Mutations in a minibinder designed against a Pseudoclavibacter GntR family regulator

The surface covered by the starting binder was largely helical, with a hydrophobic patch of leucine, alanine, valine and phenylalanine side chains bordered by charged residues. It belonged to a GntR family transcriptional regulator from Pseudoclavibacter, possibly to one domain of that protein. None of the binders was made or assayed, so all structures and binding effects are computed predictions.

Target sequence: MSAGDFFEHLSIGGDSSRPPGKQLRDAIIDAVERGDLEPGERLPPVRTLAGTLGVAPGTVAKCYTTLEKQGVVVGRGRAGTFVTDDSRHGDVRLTAAARAFAVEARELGVSDDEAVAAVFEAFSISAEHHGRA

Starting binder, 80 residues: SARRLYREFKREFKKAPRKDKKRLVIEFLDRLSKEAAKNSPRVGRNVRFMMLAVMEAPNLSEETLARLGRMALEYVLRNQ

Backbone model:
């Protein structure tokens, strides 16, 4: 499966409950998880994808930046943006969530000890308080 | 059983050099996630998220590492 095939058939904007940028990000993450976008595959340039999808170039640029911060893609300068080779086992969405948490905790100035303990406590507190479990 | 895995982890953790203690926590969480998943795929995935969070944190104290093992066990036991 080539990235071009995935992006040619991609449709976003039909779900008015979610911003187009979030729809695009979720679609790319899901495609990576399914294998429709393989590690090492090149994503379209921002302006090209924006034109294809009928969205603002800024929306796509922000999406790519967010995906890179989450470890889903990597920018290689003039060569473009590529799906990362995730050497950890293949739950791309769960791994991306863990990395996003770590980034946010560091931006808040929280120590690693405090950040990780907070994750574990959040699961323990949720289990104690109701039936989300 | 989750309790047996924890007892083995605790024993090995106490004996191990400090440089190995984080890896032992990660290995315990991996095994615990698989054990928990037998009864609840969701609980297993949550323990796996705990493991990934530990992997993303380079500067964990020994005291935190020991505490994290116990917290994960307690979470699994409460949510069987």

Binder helices 3 and 4 lay against the target's L94, V116, V119, F120 and F123, and the loop between them met its D112 and D113. Each step mutated the best design so far, called the template, and was compared with it.

Step 1. N46→R + M50→S + Y75→S. In the template, N46 and M50 of helix 3 and Y75 of helix 4 all rested on target F123; M50 also touched F120, and Y75 touched A127. Predicted binding was essentially unchanged, and the template was retained. R46 still met F123, S50 kept only F120, and S75 grazed F123, while binder A72 gained contact with F120. This edge of the patch appeared to tolerate smaller, polar side chains.

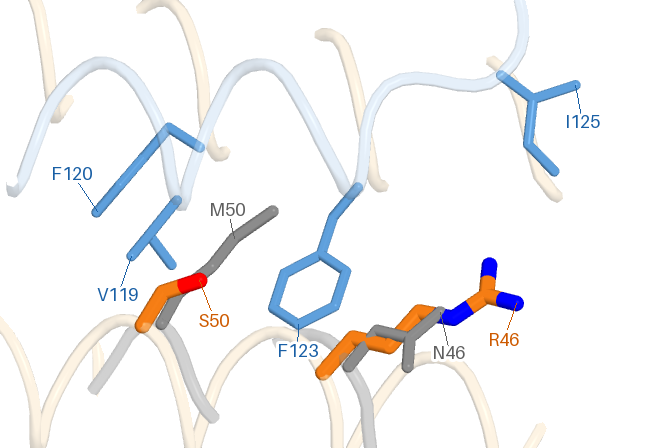
M50→S and N46→R near target F120 and F123, with old side chains gray, new ones orange and target residues blue. The close-ups each come from a single predicted structure, whose polar contacts are dashed; some don't hold up in repeat predictions, and the text doesn't count them.

Step 2. K15→R + A53→T. K15, in helix 1, had no lasting target contact, and A53, in helix 3, lay against target V119. The pair was expected to enhance affinity and became the template. R15 remained off the interface, and T53 still touched V119. Threonine may have filled the space there better, but the contacts did not explain the gain or show which mutation supplied it.

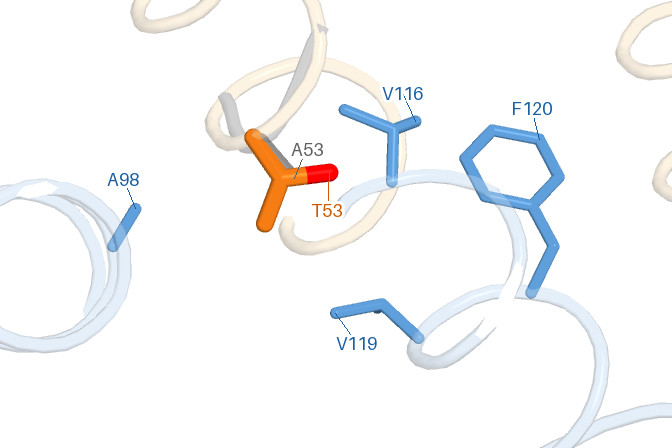
A53→T near target V116 and V119, with the old binder laid onto the new pose.

Step 3. F49→Y + E56→R + L60→K. F49, in helix 3, sat among target L94, A97, A98, V119 and F123. E56, further along, formed a salt bridge with target R25, touched A98, R99 and A102, and made a backbone hydrogen bond to R106. Loop residue L60 lay on target D112 and V116. The variant was far less likely to bind, by the model, which could not place it reliably. Arginine facing target arginines, or added polarity at the hydrophobic patch, could have been responsible.

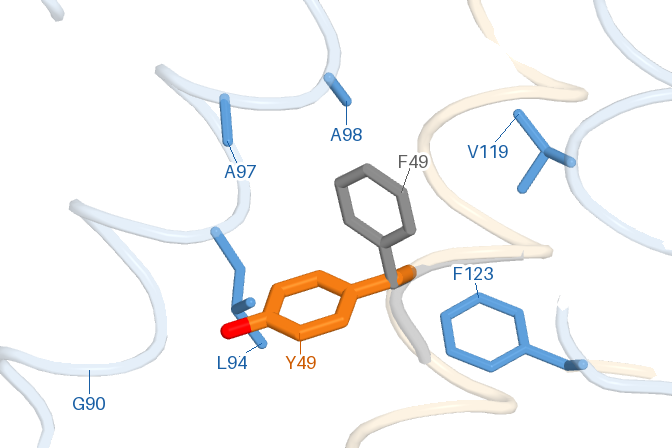
F49→Y near target L94, V119 and F123, with the variant laid onto the template's pose.

Step 4. I26→V + M55→I + E56→T. I26, in helix 2, grazed target K69; M55, in helix 3, lay on K69 and Q70; and E56 paired with R25. These mutations were predicted to destabilize the complex. V26 and I55 had no lasting contacts, and T56 kept only the backbone bond to target R106, although binder R48 gained contact with L94. The shorter side chains probably could not reach the polar rim of the site.

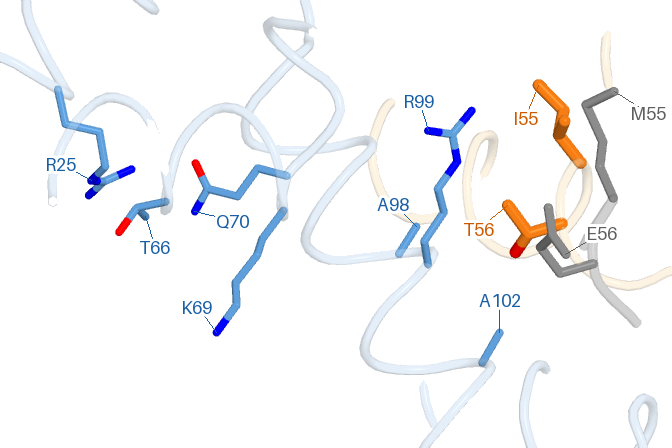
E56→T and M55→I near target R25, K69, Q70 and R99.

Step 5. F49→D + L68→F. F49 occupied the hydrophobic patch, and L68, in helix 4, rested on target V116 and F120. Predicted binding was much weaker, and no dependable pose emerged. Burying a carboxylate among nonpolar residues is costly and was a plausible cause, though F68 may also have crowded its neighbors.

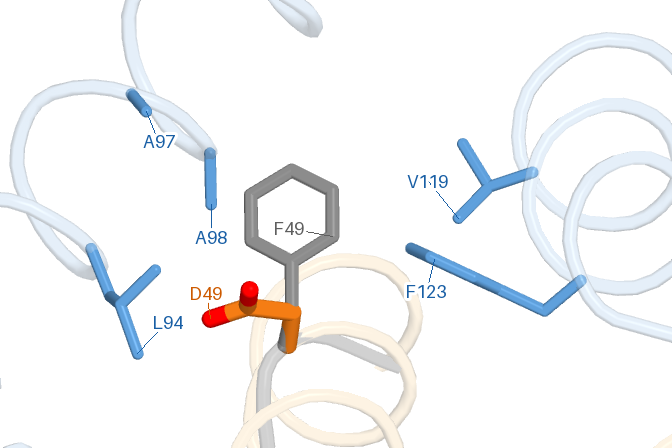
F49→D near target L94, A98 and F123, with the variant laid onto the template's pose.

Step 6. F49→W + L68→V + Y75→E. The original residues all touched the patch: F49 at target L94 and its neighbors, L68 at V116 and F120, and Y75 at F123. The combination was expected to reduce affinity. W49 lost target A97, V68 lost V116, and E75 only brushed F123 and S124. Binder M71 left E121, while E56 gained a hydrogen bond to target Q70. A looser hydrophobic fit was the likely cost.

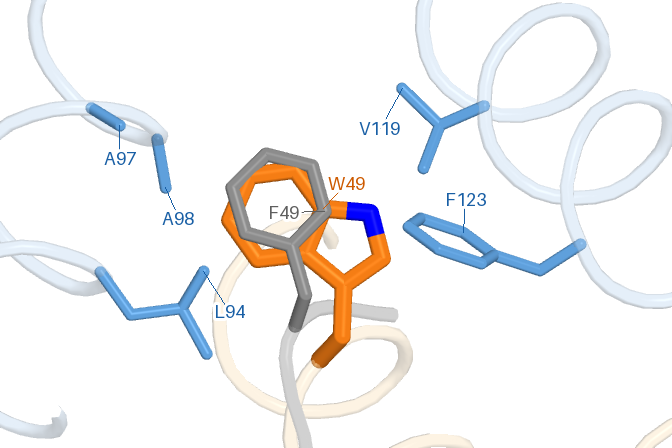
F49→W near target L94, A97, V119 and F123.

Step 7. V54→A + A57→K + S61→P. V54, in helix 3, touched target F120. In the loop, A57 lay on target D112 and S61 hydrogen-bonded to D113. By the model, this variant was less likely to bind. A54 lost F120, and K57 gained a salt bridge with D112 and a hydrogen bond to the A102 backbone but sat near the positive R106. P61 lost the bonds to D113, and the binder's N59–D112 and T64–D113 hydrogen bonds also disappeared. Proline, lacking a backbone NH, may have disrupted this network.

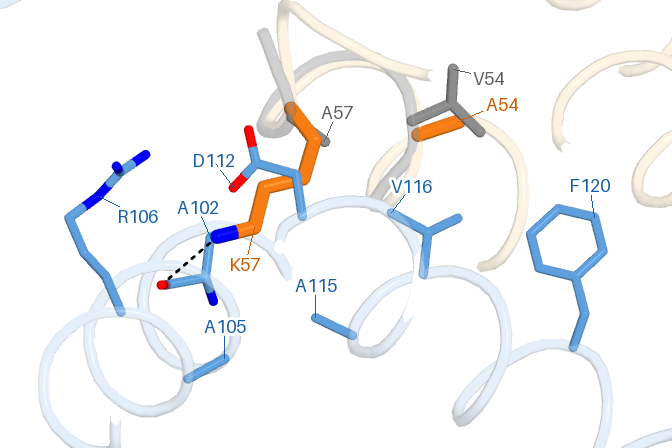
A57→K and V54→A near target R106, D112, V116 and F120.

Step 8. V54→R + E56→I. V54 lay against target F120, and E56 reached toward target R25 and R99. The pair was predicted to destabilize the complex severely, and its binding geometry was uncertain. A long, charged side chain seemed ill suited to the phenyl ring of F120, and isoleucine could not replace the salt bridge.

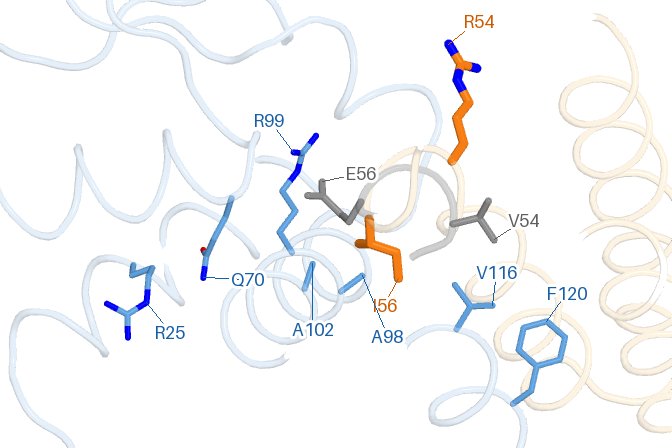
E56→I and V54→R near target R25, R99 and F120.

Step 9. L52→D + E56→D. L52, in helix 3, touched target Q70 and L94, while E56 paired with R25 and lay across A98, R99 and A102. A large reduction in affinity was expected. D52 hydrogen-bonded to Q70 and T95 but left L94. D56 kept the salt bridge yet lost A98 and A102, and binder M51 gained contact with target K69. The polar bonds apparently did not compensate for the lost nonpolar packing.

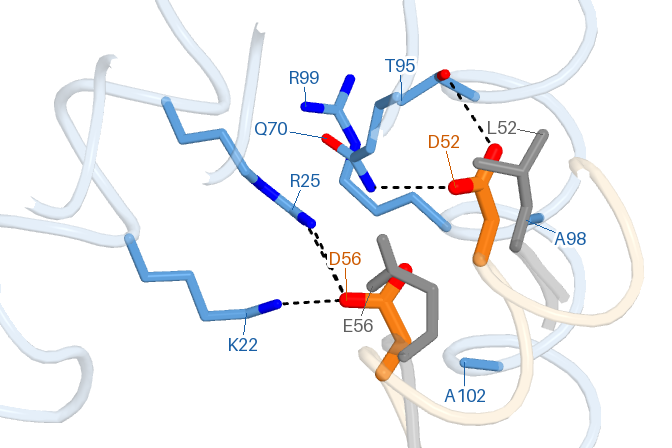
E56→D and L52→D near target R25, Q70, T95 and A98.

Step 10. L29→A + L52→I. L29 reached from helix 2 to target F120, and L52 lay between target Q70 and L94. Predicted binding was far weaker. A29 lost its contact, I52 exchanged Q70 for T95 and A98, and binder E56 came off A98. Isoleucine's branch near the backbone may have fitted poorly, or alanine may have loosened the binder's helical bundle.

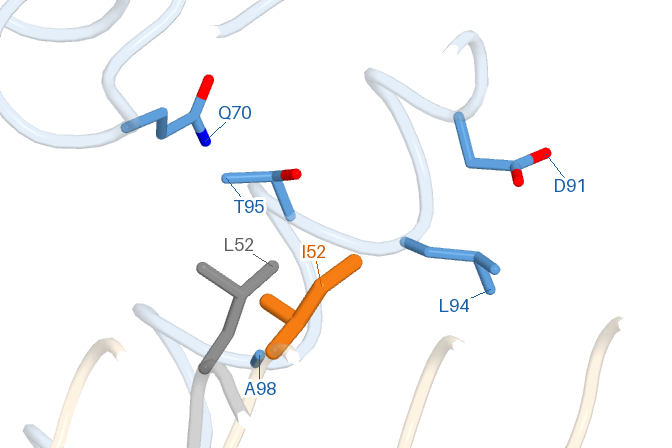
L52→I near target Q70, L94, T95 and A98.

Step 11. T53→W + P58→Y + R67→L. T53 touched target V119, loop residue P58 grazed R106 and D112, and R67, in helix 4, grazed A117. The model made this variant much less likely to bind. W53 added target A98 and F101, and Y58 lay on K22 and R106 with a backbone bond to D112. L67 had no lasting contact, however, and the binder's F49–A97 and N59–D112 packing was lost. The bulky rings may have displaced their neighbors.

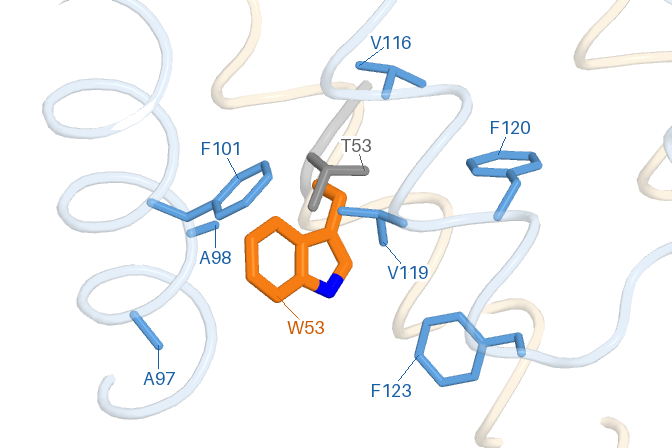
T53→W near target A98, F101 and V119.

Step 12. R23→Q + L24→A + S61→N. R23 and L24, in helix 2, made no lasting target contact, and S61 bonded to target D113 through backbone and side chain. The set was predicted to stabilize the complex and was carried forward as the template. N61 preserved both bonds, and Q23 and A24 stayed off the target. Binder E27 gained a salt bridge with target K69, and L60 reached D113. A small repositioning may have helped, but no single mutation could be credited.

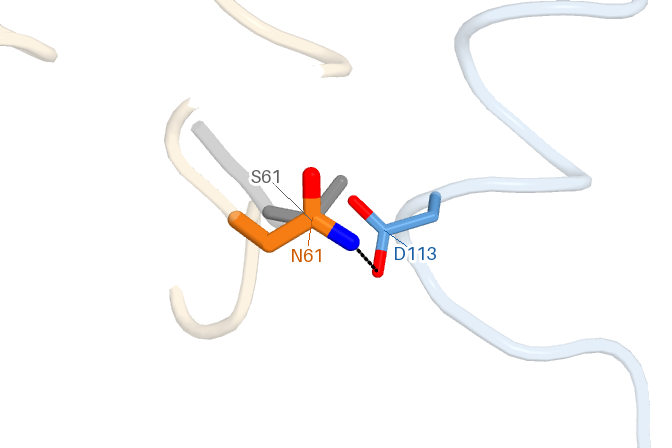
S61→N beside target D113.

Step 13. E27→D + F49→Q + R67→K. E27 and R67 formed salt bridges with target K69 and E121, respectively, and F49 filled the patch. Weaker binding was predicted. D27 kept its bridge, K67 lost its own, and Q49 retained only L94 and F123. Binder L29 left target F120, while T53 reached V116. The lost bridge and a polar amide in the patch were both plausible causes.

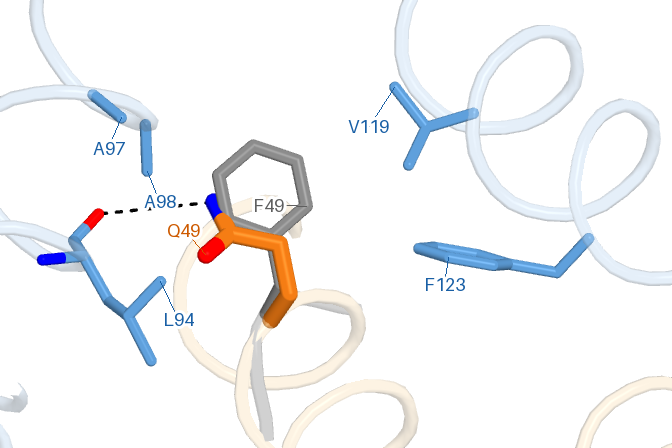
F49→Q near target L94, V119 and F123.

Step 14. R48→I + T53→A. R48, in helix 3, hydrogen-bonded to the backbone of target K69 and Q70 and paired with D91, despite the nearby positive R88. T53 touched target V119. These mutations were expected to reduce affinity. I48 merely brushed target R88 and H89, while A53 still met V119. Losing arginine's polar bonds probably mattered, although reversing A53→T may have contributed.

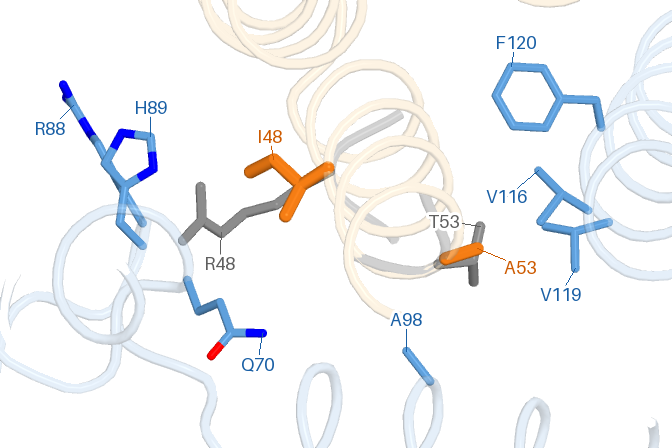
R48→I and T53→A near target Q70, R88 and V119.

Step 15. M51→F + E56→L. M51, in helix 3, lay on target K69, and E56 paired with target R25. Marked destabilization of the complex was predicted. F51 had no lasting contact, and L56 kept A98 and R99 but lost R25 and R106. Binder E27, D30 and R48 all lost their bonds to K69, though R48 gained contact with L94. The charged rim appeared to have disengaged.

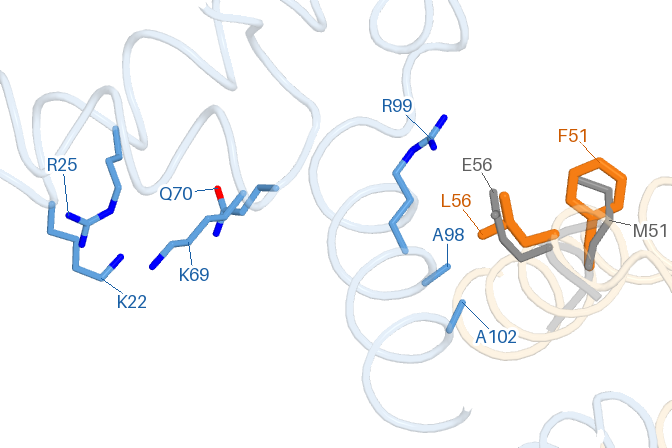
E56→L and M51→F near target R25, K69 and R99.

Step 16. M51→I + E56→F + L68→M. M51 touched target K69, E56 paired with R25, and L68 rested on V116 and F120. Predicted binding was again much weaker. I51 left K69, as did binder E27 and D30, and L29 left F120. F56 lay on target T95, A98 and R99 without a salt bridge, and M68 added A117. As in step 15, nonpolar contacts seemingly could not replace the ion pairs.

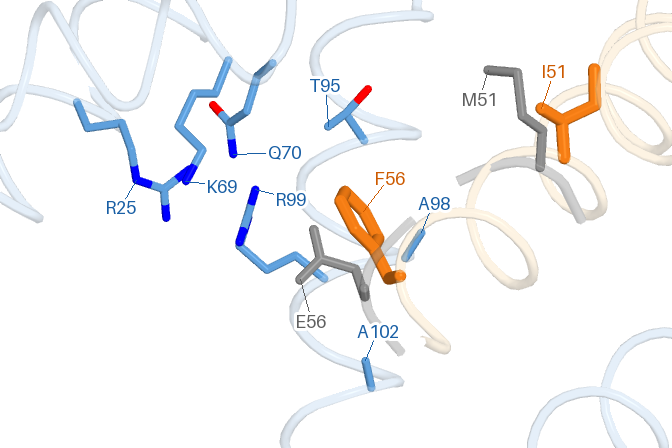
E56→F and M51→I near target R25, K69, T95 and R99.

Step 17. F49→I + R78→S. F49 spanned the patch from target L94 to F123, and R78, in helix 4, had no lasting contact. The variant was about as likely to bind, by the model, and the template was retained. I49 touched only L94 and F123, binder T53 gained target F101 and V116, and L29 left F120. Since Q49 had kept the same partners in a less favorable variant, nonpolar character may have mattered more here than an aromatic ring.

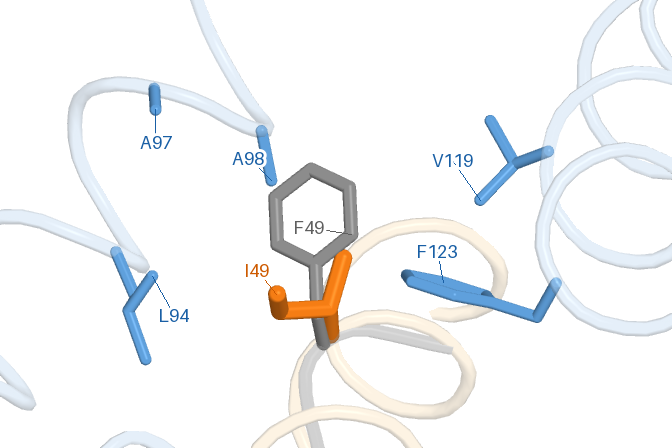
F49→I near target L94, V119 and F123.

The best design was that of step 12, carrying K15→R + R23→Q + L24→A + A53→T + S61→N. Its interface was modelled with confidence, and its predicted binding was far stronger than that of the starting binder.

Final binder: SARRLYREFKREFKRAPRKDKKQAVIEFLDRLSKEAAKNSPRVGRNVRFMMLTVMEAPNLNEETLARLGRMALEYVLRNQ

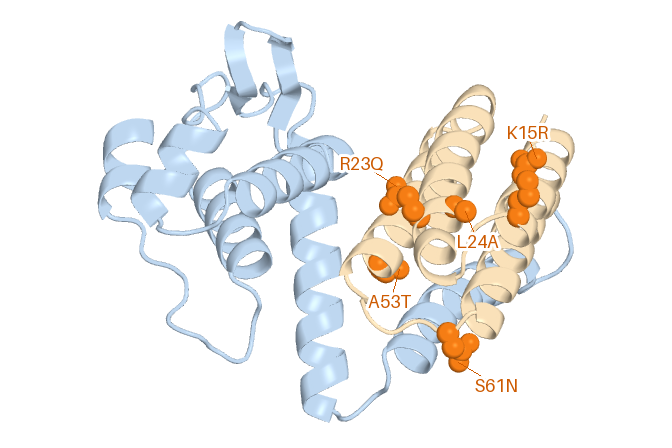
The final complex, with the target pale blue, the binder pale orange and side chains differing from the start as orange spheres.

Because mutations came in groups, preferences at single positions remained inferences. Against the target's L94, V116, V119, F120 and F123, the predictions favored a closely fitting, mostly nonpolar face: phenylalanine or isoleucine at binder position 49, leucine at 29, 52 and 68, valine at 54 and a modest threonine at 53. Binder positions 46, 50 and 75 were more permissive.

Around this patch, they favored complementary polar groups: binder E56 for target R25, E27 and D30 for K69, R48 for D91, R67 for E121, and hydrogen-bond donors at 59, 61 and 64 for D112 and D113. Flexible methionines at binder positions 51 and 55 suited the target's K69 and Q70. The changes to avoid, by the model, were charge at binder positions 49, 52 or 54, tryptophan at 53, proline at 61 and replacement of E56, which fared worse in every variant tried.